Biochemist: The target is a VCBS repeat-containing protein from Aminipila, possibly a single domain of it, and the binder is a 69-residue minibinder.

Target sequence: MVAAIFHAVPLDYGTQFRMKGDINGNGVTEEYELTNSVLTIREDGKLLWKSPEGYHIDSFALGDVDNDGKDNLVISLWKKGSFGDVQPFWHKGRNKDYKNHLFVYKLEGEILKSVWCSSNLDNPIVSFTIRDADGDGNMELVVKEGEYKKIDKDKYTYDPKGVVRNTVWKWKGWGFYLEDSSKA

Starting binder: MSFEELYNELEGTPEEQFISLYDYIAERNPEFEEKISFEKFRKQAKELAENASKNIRKQYMKEFFEEFQ

Folding the sequences together gives this model.
Amino acid sequence: MVAAIFHAVPLDYGTQFRMKGDINGNGVTEEYELTNSVLTIREDGKLLWKSPEGYHIDSFALGDVDNDGKDNLVISLWKKGSFGDVQPFWHKGRNKDYKNHLFVYKLEGEILKSVWCSSNLDNPIVSFTIRDADGDGNMELVVKEGEYKKIDKDKYTYDPKGVVRNTVWKWKGWGFYLEDSSKA
Amino acid sequence: MSFEELYNELEGTPEEQFISLYDYIAERNPEFEEKISFEKFRKQAKELAENASKNIRKQYMKEFFEEFQ
Repeated sequence: MVAAIFHAVPLDYGTQFRMKGDINGNGVTEEYELTNSVLTIREDGKLLWKSPEGYHIDSFALGDVDNDGKDNLVISLWKKGSFGDVQPFWHKGRNKDYKNHLFVYKLEGEILKSVWCSSNLDNPIVSFTIRDADGDGNMELVVKEGEYKKIDKDKYTYDPKGVVRNTVWKWKGWGFYLEDSSKA
Repeated sequence: MSFEELYNELEGTPEEQFISLYDYIAERNPEFEEKISFEKFRKQAKELAENASKNIRKQYMKEFFEEFQ
């Protein structure tokens, strides 16, 4: 069961969370460090990736969420705008909302590749874990979802007085689908 | 043809799928290249093919289809 995680540490306090993994499978451990909402990936001291400016990452996990036998990096982040970094010239609705997102990556060699990127989530993620929730040998994302509170024009944050519910996100094809939900 | 029907028939690499989408629209819209040149489109399609996830690529293909069909 998901343990309660301190989620709302102010950005100015510099929350640190570290994890080691070998998700590209090359036998050399990567170090994942989350400090001041910035995630870095290092391998043998070499910086492989640093989260872009404008991403405010509040948590991450390593696990095989797309069920291909190779671990993913999964991040929960807050950012302005609905989609990832590249937007084509024909894209019109320039959504300016600062909201929560979940992004899934795969580390292929030294290159972090996007696997799945959510739009603005309807509900912010309070916490999540990766585990085999139904015992079928496949991993699910077990999510505690909250509610937004609008704090400025186009800016949202987690509402600490909002309803929290448990959901399970299952990977089907090439993305997540909601499998189950309940109130926390 | 709906976008979903067209999308399910797209084949090849991600860049090739974008090109097929452009061709579909251009064949049905006289003088479309004067509105959106193939070269401008292909440059953007290449960037998306290299840098965007599959779900994001599909969404932007849908936006293009809906805007110009």

Where do they meet?

Structural biologist: Binder helices 3 and 4 lie against a target loop running from Phe83 to Lys92. The start of helix 4 and the loop before it also reach the target's Ser114 to Cys117 strand and Trp174. All structures and outcomes here are computed predictions, not measurements.

Biochemist: The first trial makes two swaps in the binder, Phe41→Glu and Tyr60→Asp. What happens?

Structural biologist: Predicted affinity is far lower. Originally, Phe41 in helix 3 rests on target Trp90, and Tyr60 in helix 4 nestles among target Phe83, Gln87, Pro88 and His91. The variant cannot be placed reliably. Carboxylates probably suit this largely nonpolar surface poorly, though either swap could be responsible.

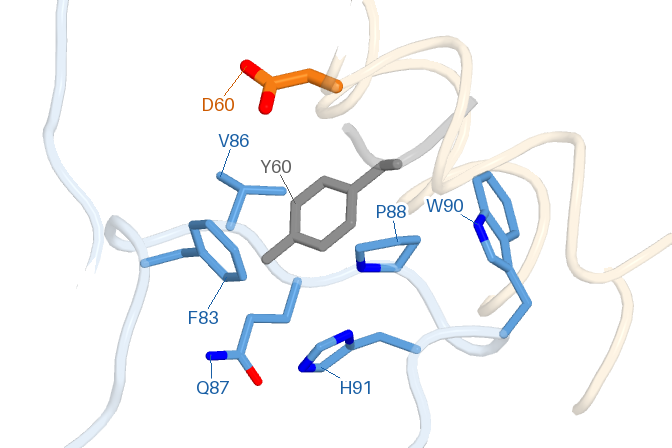
Tyr60→Asp overlaid on the earlier pose near target Phe83, Pro88, Trp90 and His91, with the old side chain gray, the new one orange and target residues blue. The close-ups each come from a single predicted structure, whose polar contacts are dashed; the discussion ignores those that don't recur across predictions.

Biochemist: What about Asn55→Glu?

Structural biologist: It is expected to hurt badly. Asn55, early in helix 4, touches target Trp116 and Trp174 and hydrogen-bonds to the Cys117 backbone. Glutamate is longer and its charged side chain cannot donate a hydrogen bond, which may be why no dependable pose emerges.

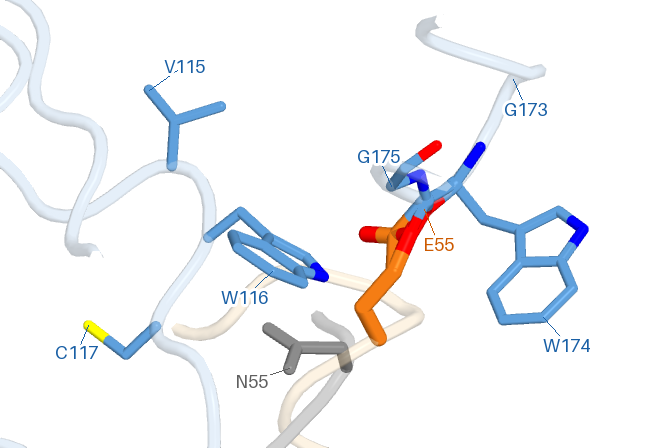
Asn55→Glu beside target Trp116, Cys117 and Trp174.

Biochemist: And Lys40→Arg, in helix 3?

Structural biologist: Predicted affinity is about the same. Both long, positive side chains lie against target Phe89, so they seem interchangeable. The starting design remains the running best.

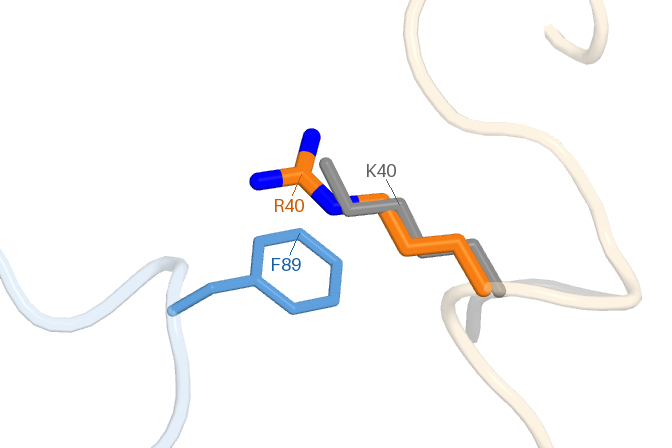
Lys40→Arg beside target Phe89.

Biochemist: How does Ser53→Asp fare, in the loop before helix 4?

Structural biologist: It is predicted to destabilize the complex severely. Serine fits against target Ser114 and Val115, whereas the aspartate variant has no convincing placement. A larger, charged group may be hard to accommodate so near the strand.

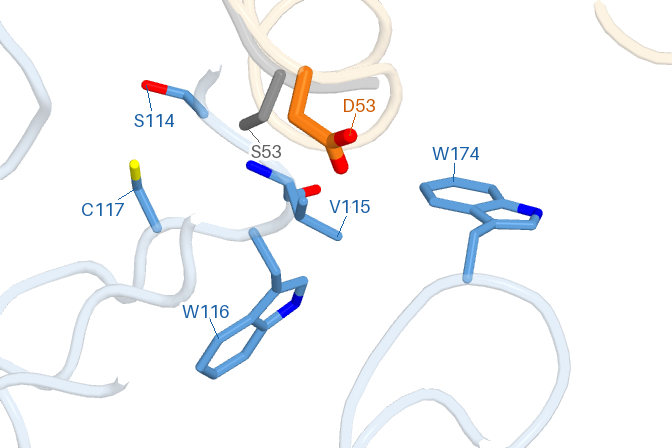
Ser53→Asp overlaid on the earlier pose, with target Ser114, Val115, Trp116 and Cys117.

Biochemist: What comes of Ser53→Ala with Lys54→Pro?

Structural biologist: This is a better predicted binder, and it becomes the running best. Where serine met target Ser114 and Val115, alanine meets Ser114, Trp116 and Cys117. Binder position 54 shifts from target Trp174 to Val115. A methyl group may sit more comfortably on the strand, and proline may steady the start of helix 4, but neither swap can be credited separately.

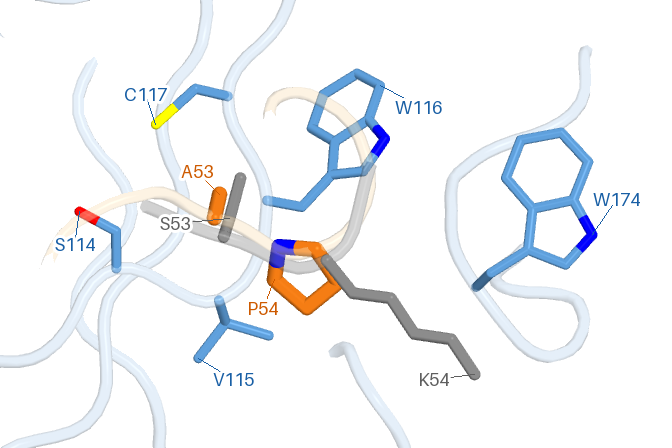
Ser53→Ala and Lys54→Pro with target Ser114 to Cys117 and Trp174.

Biochemist: With those carried forward, what do Asn55→Tyr and Tyr60→Met do?

Structural biologist: They are expected to reduce affinity sharply. In the running best, the side chains of Asn55 and Tyr60 hydrogen-bond to the target backbone at Cys117 and Val86, respectively. The variant's position is uncertain, but a bulky ring at 55 and a methionine at 60 seem unlikely to reproduce those bonds.

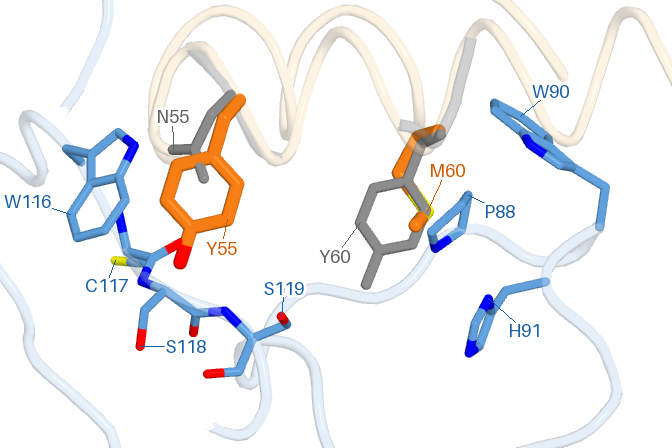
Asn55→Tyr and Tyr60→Met overlaid on the earlier pose, with target Pro88, Trp90, His91, Trp116 and Cys117.

Biochemist: And Lys40→Tyr with Asn55→Met?

Structural biologist: That gives a much poorer predicted binder, with no trustworthy pose. Lys40 had leaned on target Phe89, and Asn55 on Trp116. Methionine lacks the amide that bonds to the target's Cys117 backbone, an explanation consistent with the earlier swaps at 55, although Tyr40 may contribute.

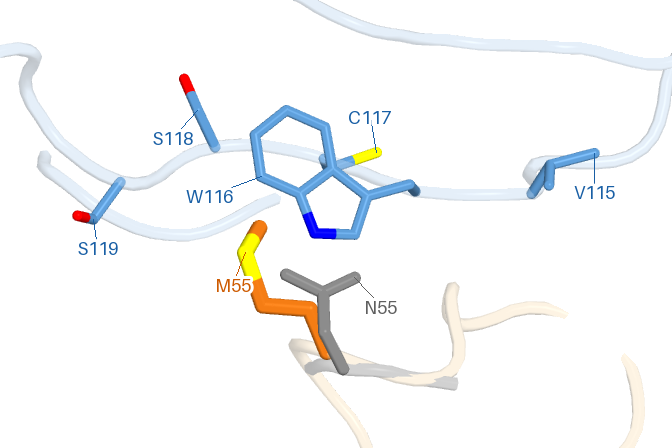
Asn55→Met overlaid on the earlier pose, with target Val115, Trp116 and Cys117.

Biochemist: What if Lys40→Arg accompanies Glu63→Lys?

Structural biologist: Predicted affinity is far lower. Glu63 in helix 4 hydrogen-bonds to target His91, and the variant finds no reliable arrangement. Since Arg40 alone made little difference in the starting design, suspicion falls on Lys63, which removes an acceptor and brings positive charge near target Lys92.

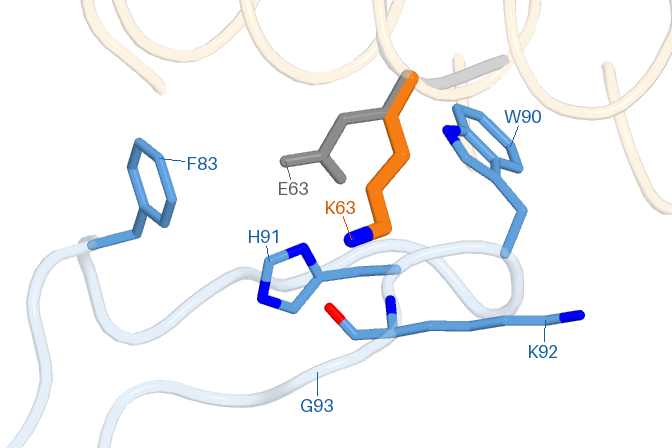
Glu63→Lys overlaid on the earlier pose, with target Trp90, His91 and Lys92.

Biochemist: How about Phe41→Met with Pro54→Leu?

Structural biologist: The pair is expected to hurt. Met41 still touches target Trp90, while Leu54 trades target Val115 for Trp174. Elsewhere, binder Phe68 gains contact with Trp90, and binder Glu67 loses its salt bridge to target Lys92. Losing aromatic packing or proline's rigidity could each matter.

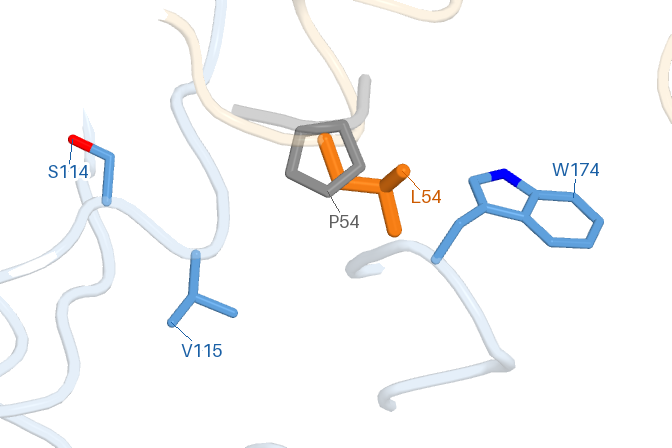
Pro54→Leu with target Ser114, Val115 and Trp174.

Biochemist: And Phe68→Met, near the end of helix 4?

Structural biologist: Predicted affinity is essentially unchanged, so Phe68 stays. Either side chain only grazes target Trp90. Binder Glu67 again loses its salt bridge, which suggests that this bridge contributes little.

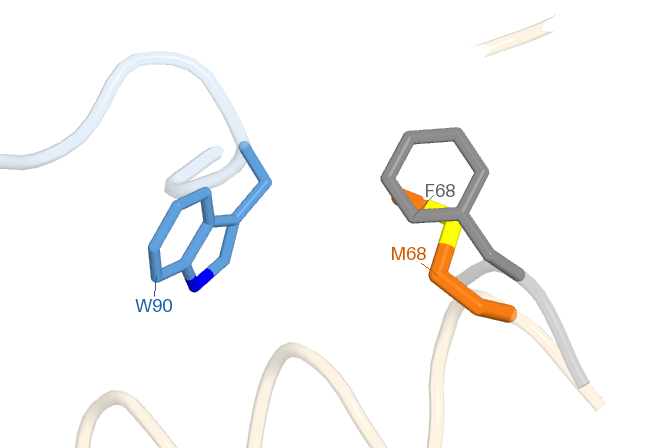
Phe68→Met beside target Trp90.

Biochemist: What does Ile56→Glu do, earlier in that helix?

Structural biologist: It is expected to enhance affinity greatly, and it joins the running best. Glutamate keeps isoleucine's contacts with target Phe83 and Cys117 and adds a hydrogen bond to the Gly84 backbone. Plausibly its methylenes preserve the packing while its carboxylate accepts from a backbone NH. Nearby, binder Asn51 now reaches target Val86, Ala53 exchanges target Cys117 for Val115, and Tyr60 leaves target Phe83.

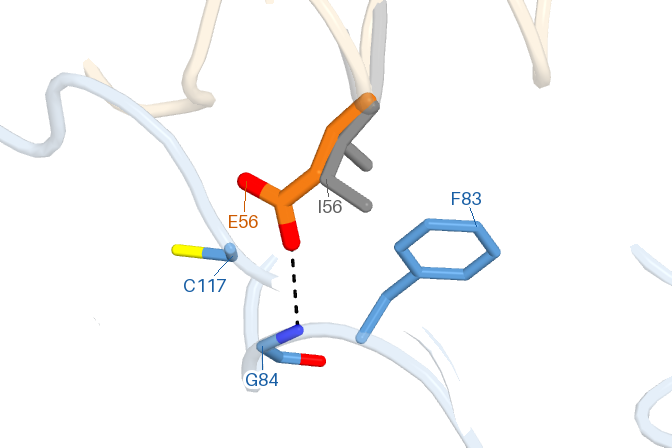
Ile56→Glu with target Phe83, Gly84 and Cys117.

Biochemist: From there, what about Leu48→Ile and Glu67→Asp?

Structural biologist: Predicted affinity is lower. Position 48 in helix 3 still touches target Val86, Pro88 and Trp90, position 67 still pairs with target Lys92, and Tyr60 regains target Phe83. The contacts do not explain the decline.

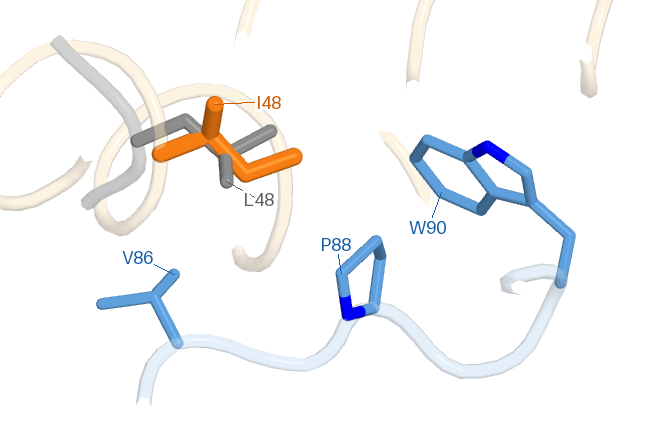
Leu48→Ile with target Val86, Pro88 and Trp90.

Biochemist: How do Asn51→Arg and Pro54→Val fare?

Structural biologist: They are predicted to destabilize the complex. Arg51 in helix 3 keeps asparagine's contact with target Val86, but Val54 moves from target Val115 to Trp174, as leucine did. That hints at a preference for proline, though both trials removing it include another swap.

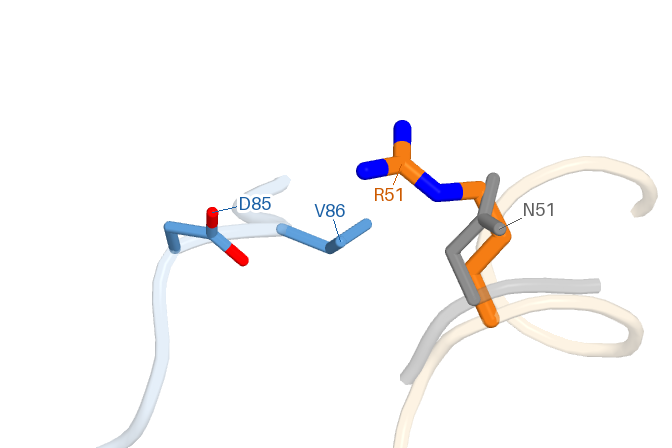
Asn51→Arg beside target Asp85 and Val86.

Biochemist: And Glu47→Lys, also in helix 3?

Structural biologist: It is a comparable predicted binder and is not carried forward. Glutamate rests on target Val86 and lysine merely brushes it, so neither that contact nor the charge appears important.

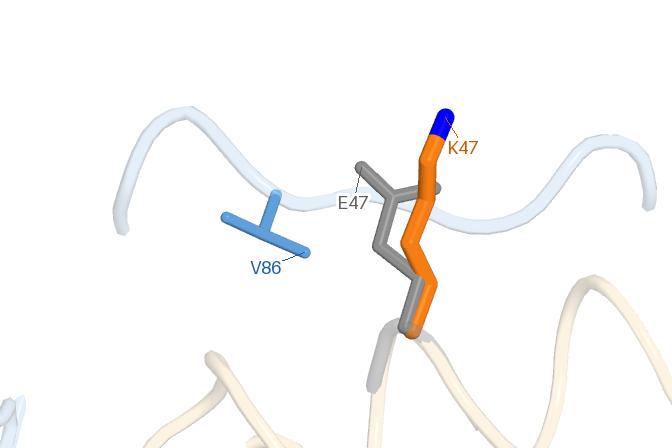
Glu47→Lys beside target Val86.

Biochemist: What happens with Phe64→Asp and Glu67→Trp, both in helix 4?

Structural biologist: They are expected to reduce affinity steeply. Phe64's packing against target Trp90 gives way to hydrogen bonds from Asp64 to Trp90 and His91, and Trp67 lies on Trp90 instead of bridging to target Lys92. Other contacts appear, but binder Phe18 and Leu48 come away from Trp90, and the bond from Tyr60's backbone to it is lost. New polar bonds apparently cannot make up for disturbing that ring's nonpolar surroundings.

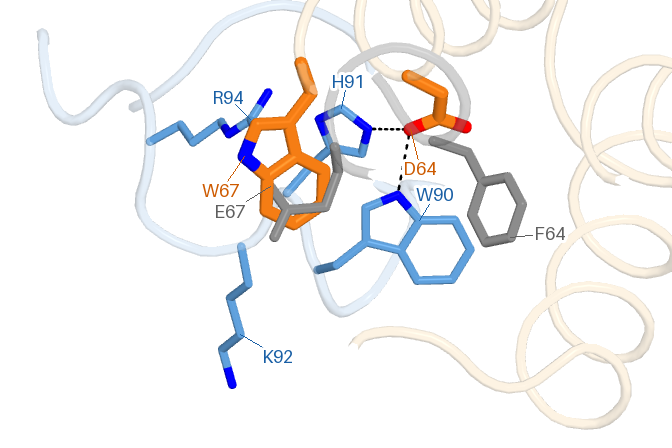
Phe64→Asp and Glu67→Trp with target Trp90, His91 and Lys92.

Biochemist: What about Phe64→Ile alone?

Structural biologist: Predicted affinity holds about level, and the running best keeps Phe64. Isoleucine also sits against target Trp90, suggesting that nonpolar bulk suffices here without an aromatic ring.

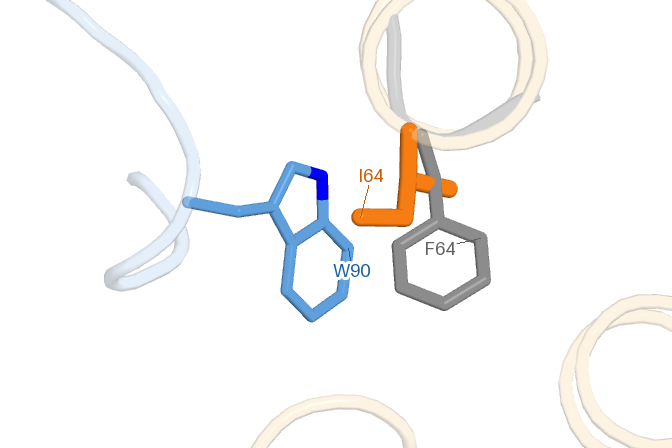
Phe64→Ile beside target Trp90.

Biochemist: And Leu48→Lys?

Structural biologist: That is a far poorer predicted binder. Leucine fills the space by target Val86, Pro88 and Trp90, while the lysine variant has no credible pose. Burying a charge in that nonpolar patch is the likely cost.

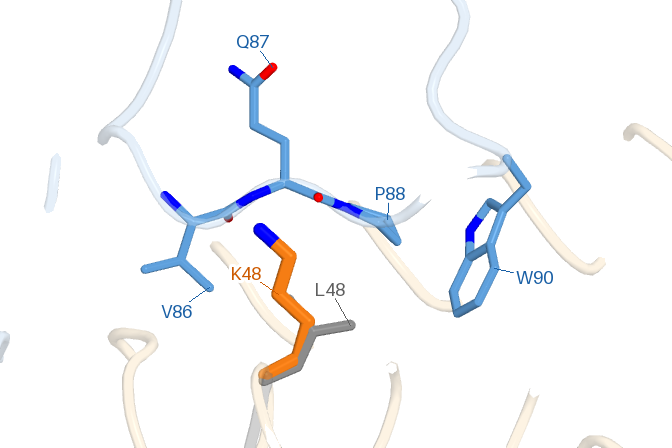
Leu48→Lys overlaid on the earlier pose, with target Val86, Gln87, Pro88 and Trp90.

Biochemist: What do Ile36→Glu and Tyr60→Met do together?

Structural biologist: Predicted affinity is much lower. Ile36, in a binder loop, touches target Phe89, whereas glutamate makes no consistent contact. Met60 keeps target Pro88 and His91 and its own backbone's bond to Trp90, but exchanges Gln87 for Phe83. Reduced cover of Phe89, loss of the tyrosine ring, or both may be responsible.

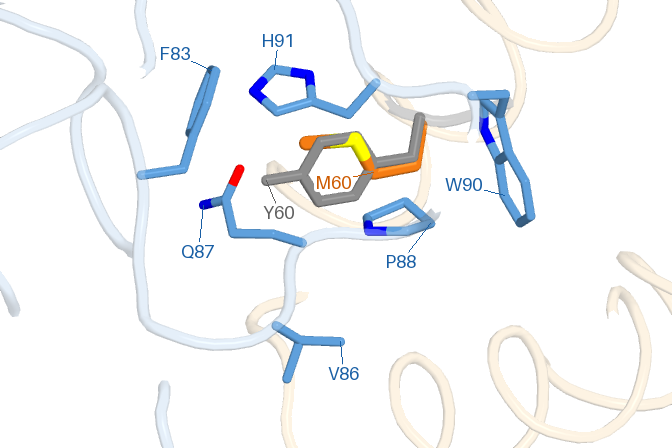
Tyr60→Met with target Phe83, Gln87, Pro88, Trp90 and His91.

Biochemist: Which design comes out best overall?

Structural biologist: The one carrying Ser53→Ala, Lys54→Pro and Ile56→Glu. Its predicted affinity is far higher than the starting design's, and its interface is modelled with confidence.

Final binder: MSFEELYNELEGTPEEQFISLYDYIAERNPEFEEKISFEKFRKQAKELAENAAPNERKQYMKEFFEEFQ

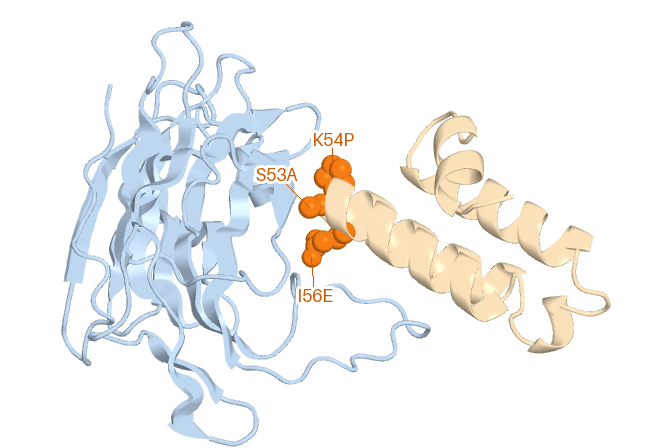
The whole final complex, with the target pale blue, the binder pale orange and the side chains that differ from the start as orange spheres.

Biochemist: So what does this target want from a binder?

Structural biologist: The predictions favor nonpolar cover for target Val86, Pro88, Phe89 and Trp90. Binder Phe18, Ile36, Phe41, Leu48, Tyr60 and Phe64 supply it, with isoleucine also acceptable at 64. They favor polar groups that reach the target backbone too: Glu56 to Gly84 and Asn55 to Cys117. Binder Gln44 bonds similarly to Phe89, though, like Phe18, it is untested. At the strand, the preferred pairing is a small alanine at 53 with proline at 54, and Glu63 appears worth keeping for target His91.

Arginine at binder position 40, lysine at 47 and methionine at 68 make little predicted difference. The predictions argue against lysine at 48, aspartate at 53 and replacing Asn55. With less certainty, because the swaps come in pairs, they also argue against lysine at 63, methionine at 60, and acidic side chains at 36, 41, 60 or 64.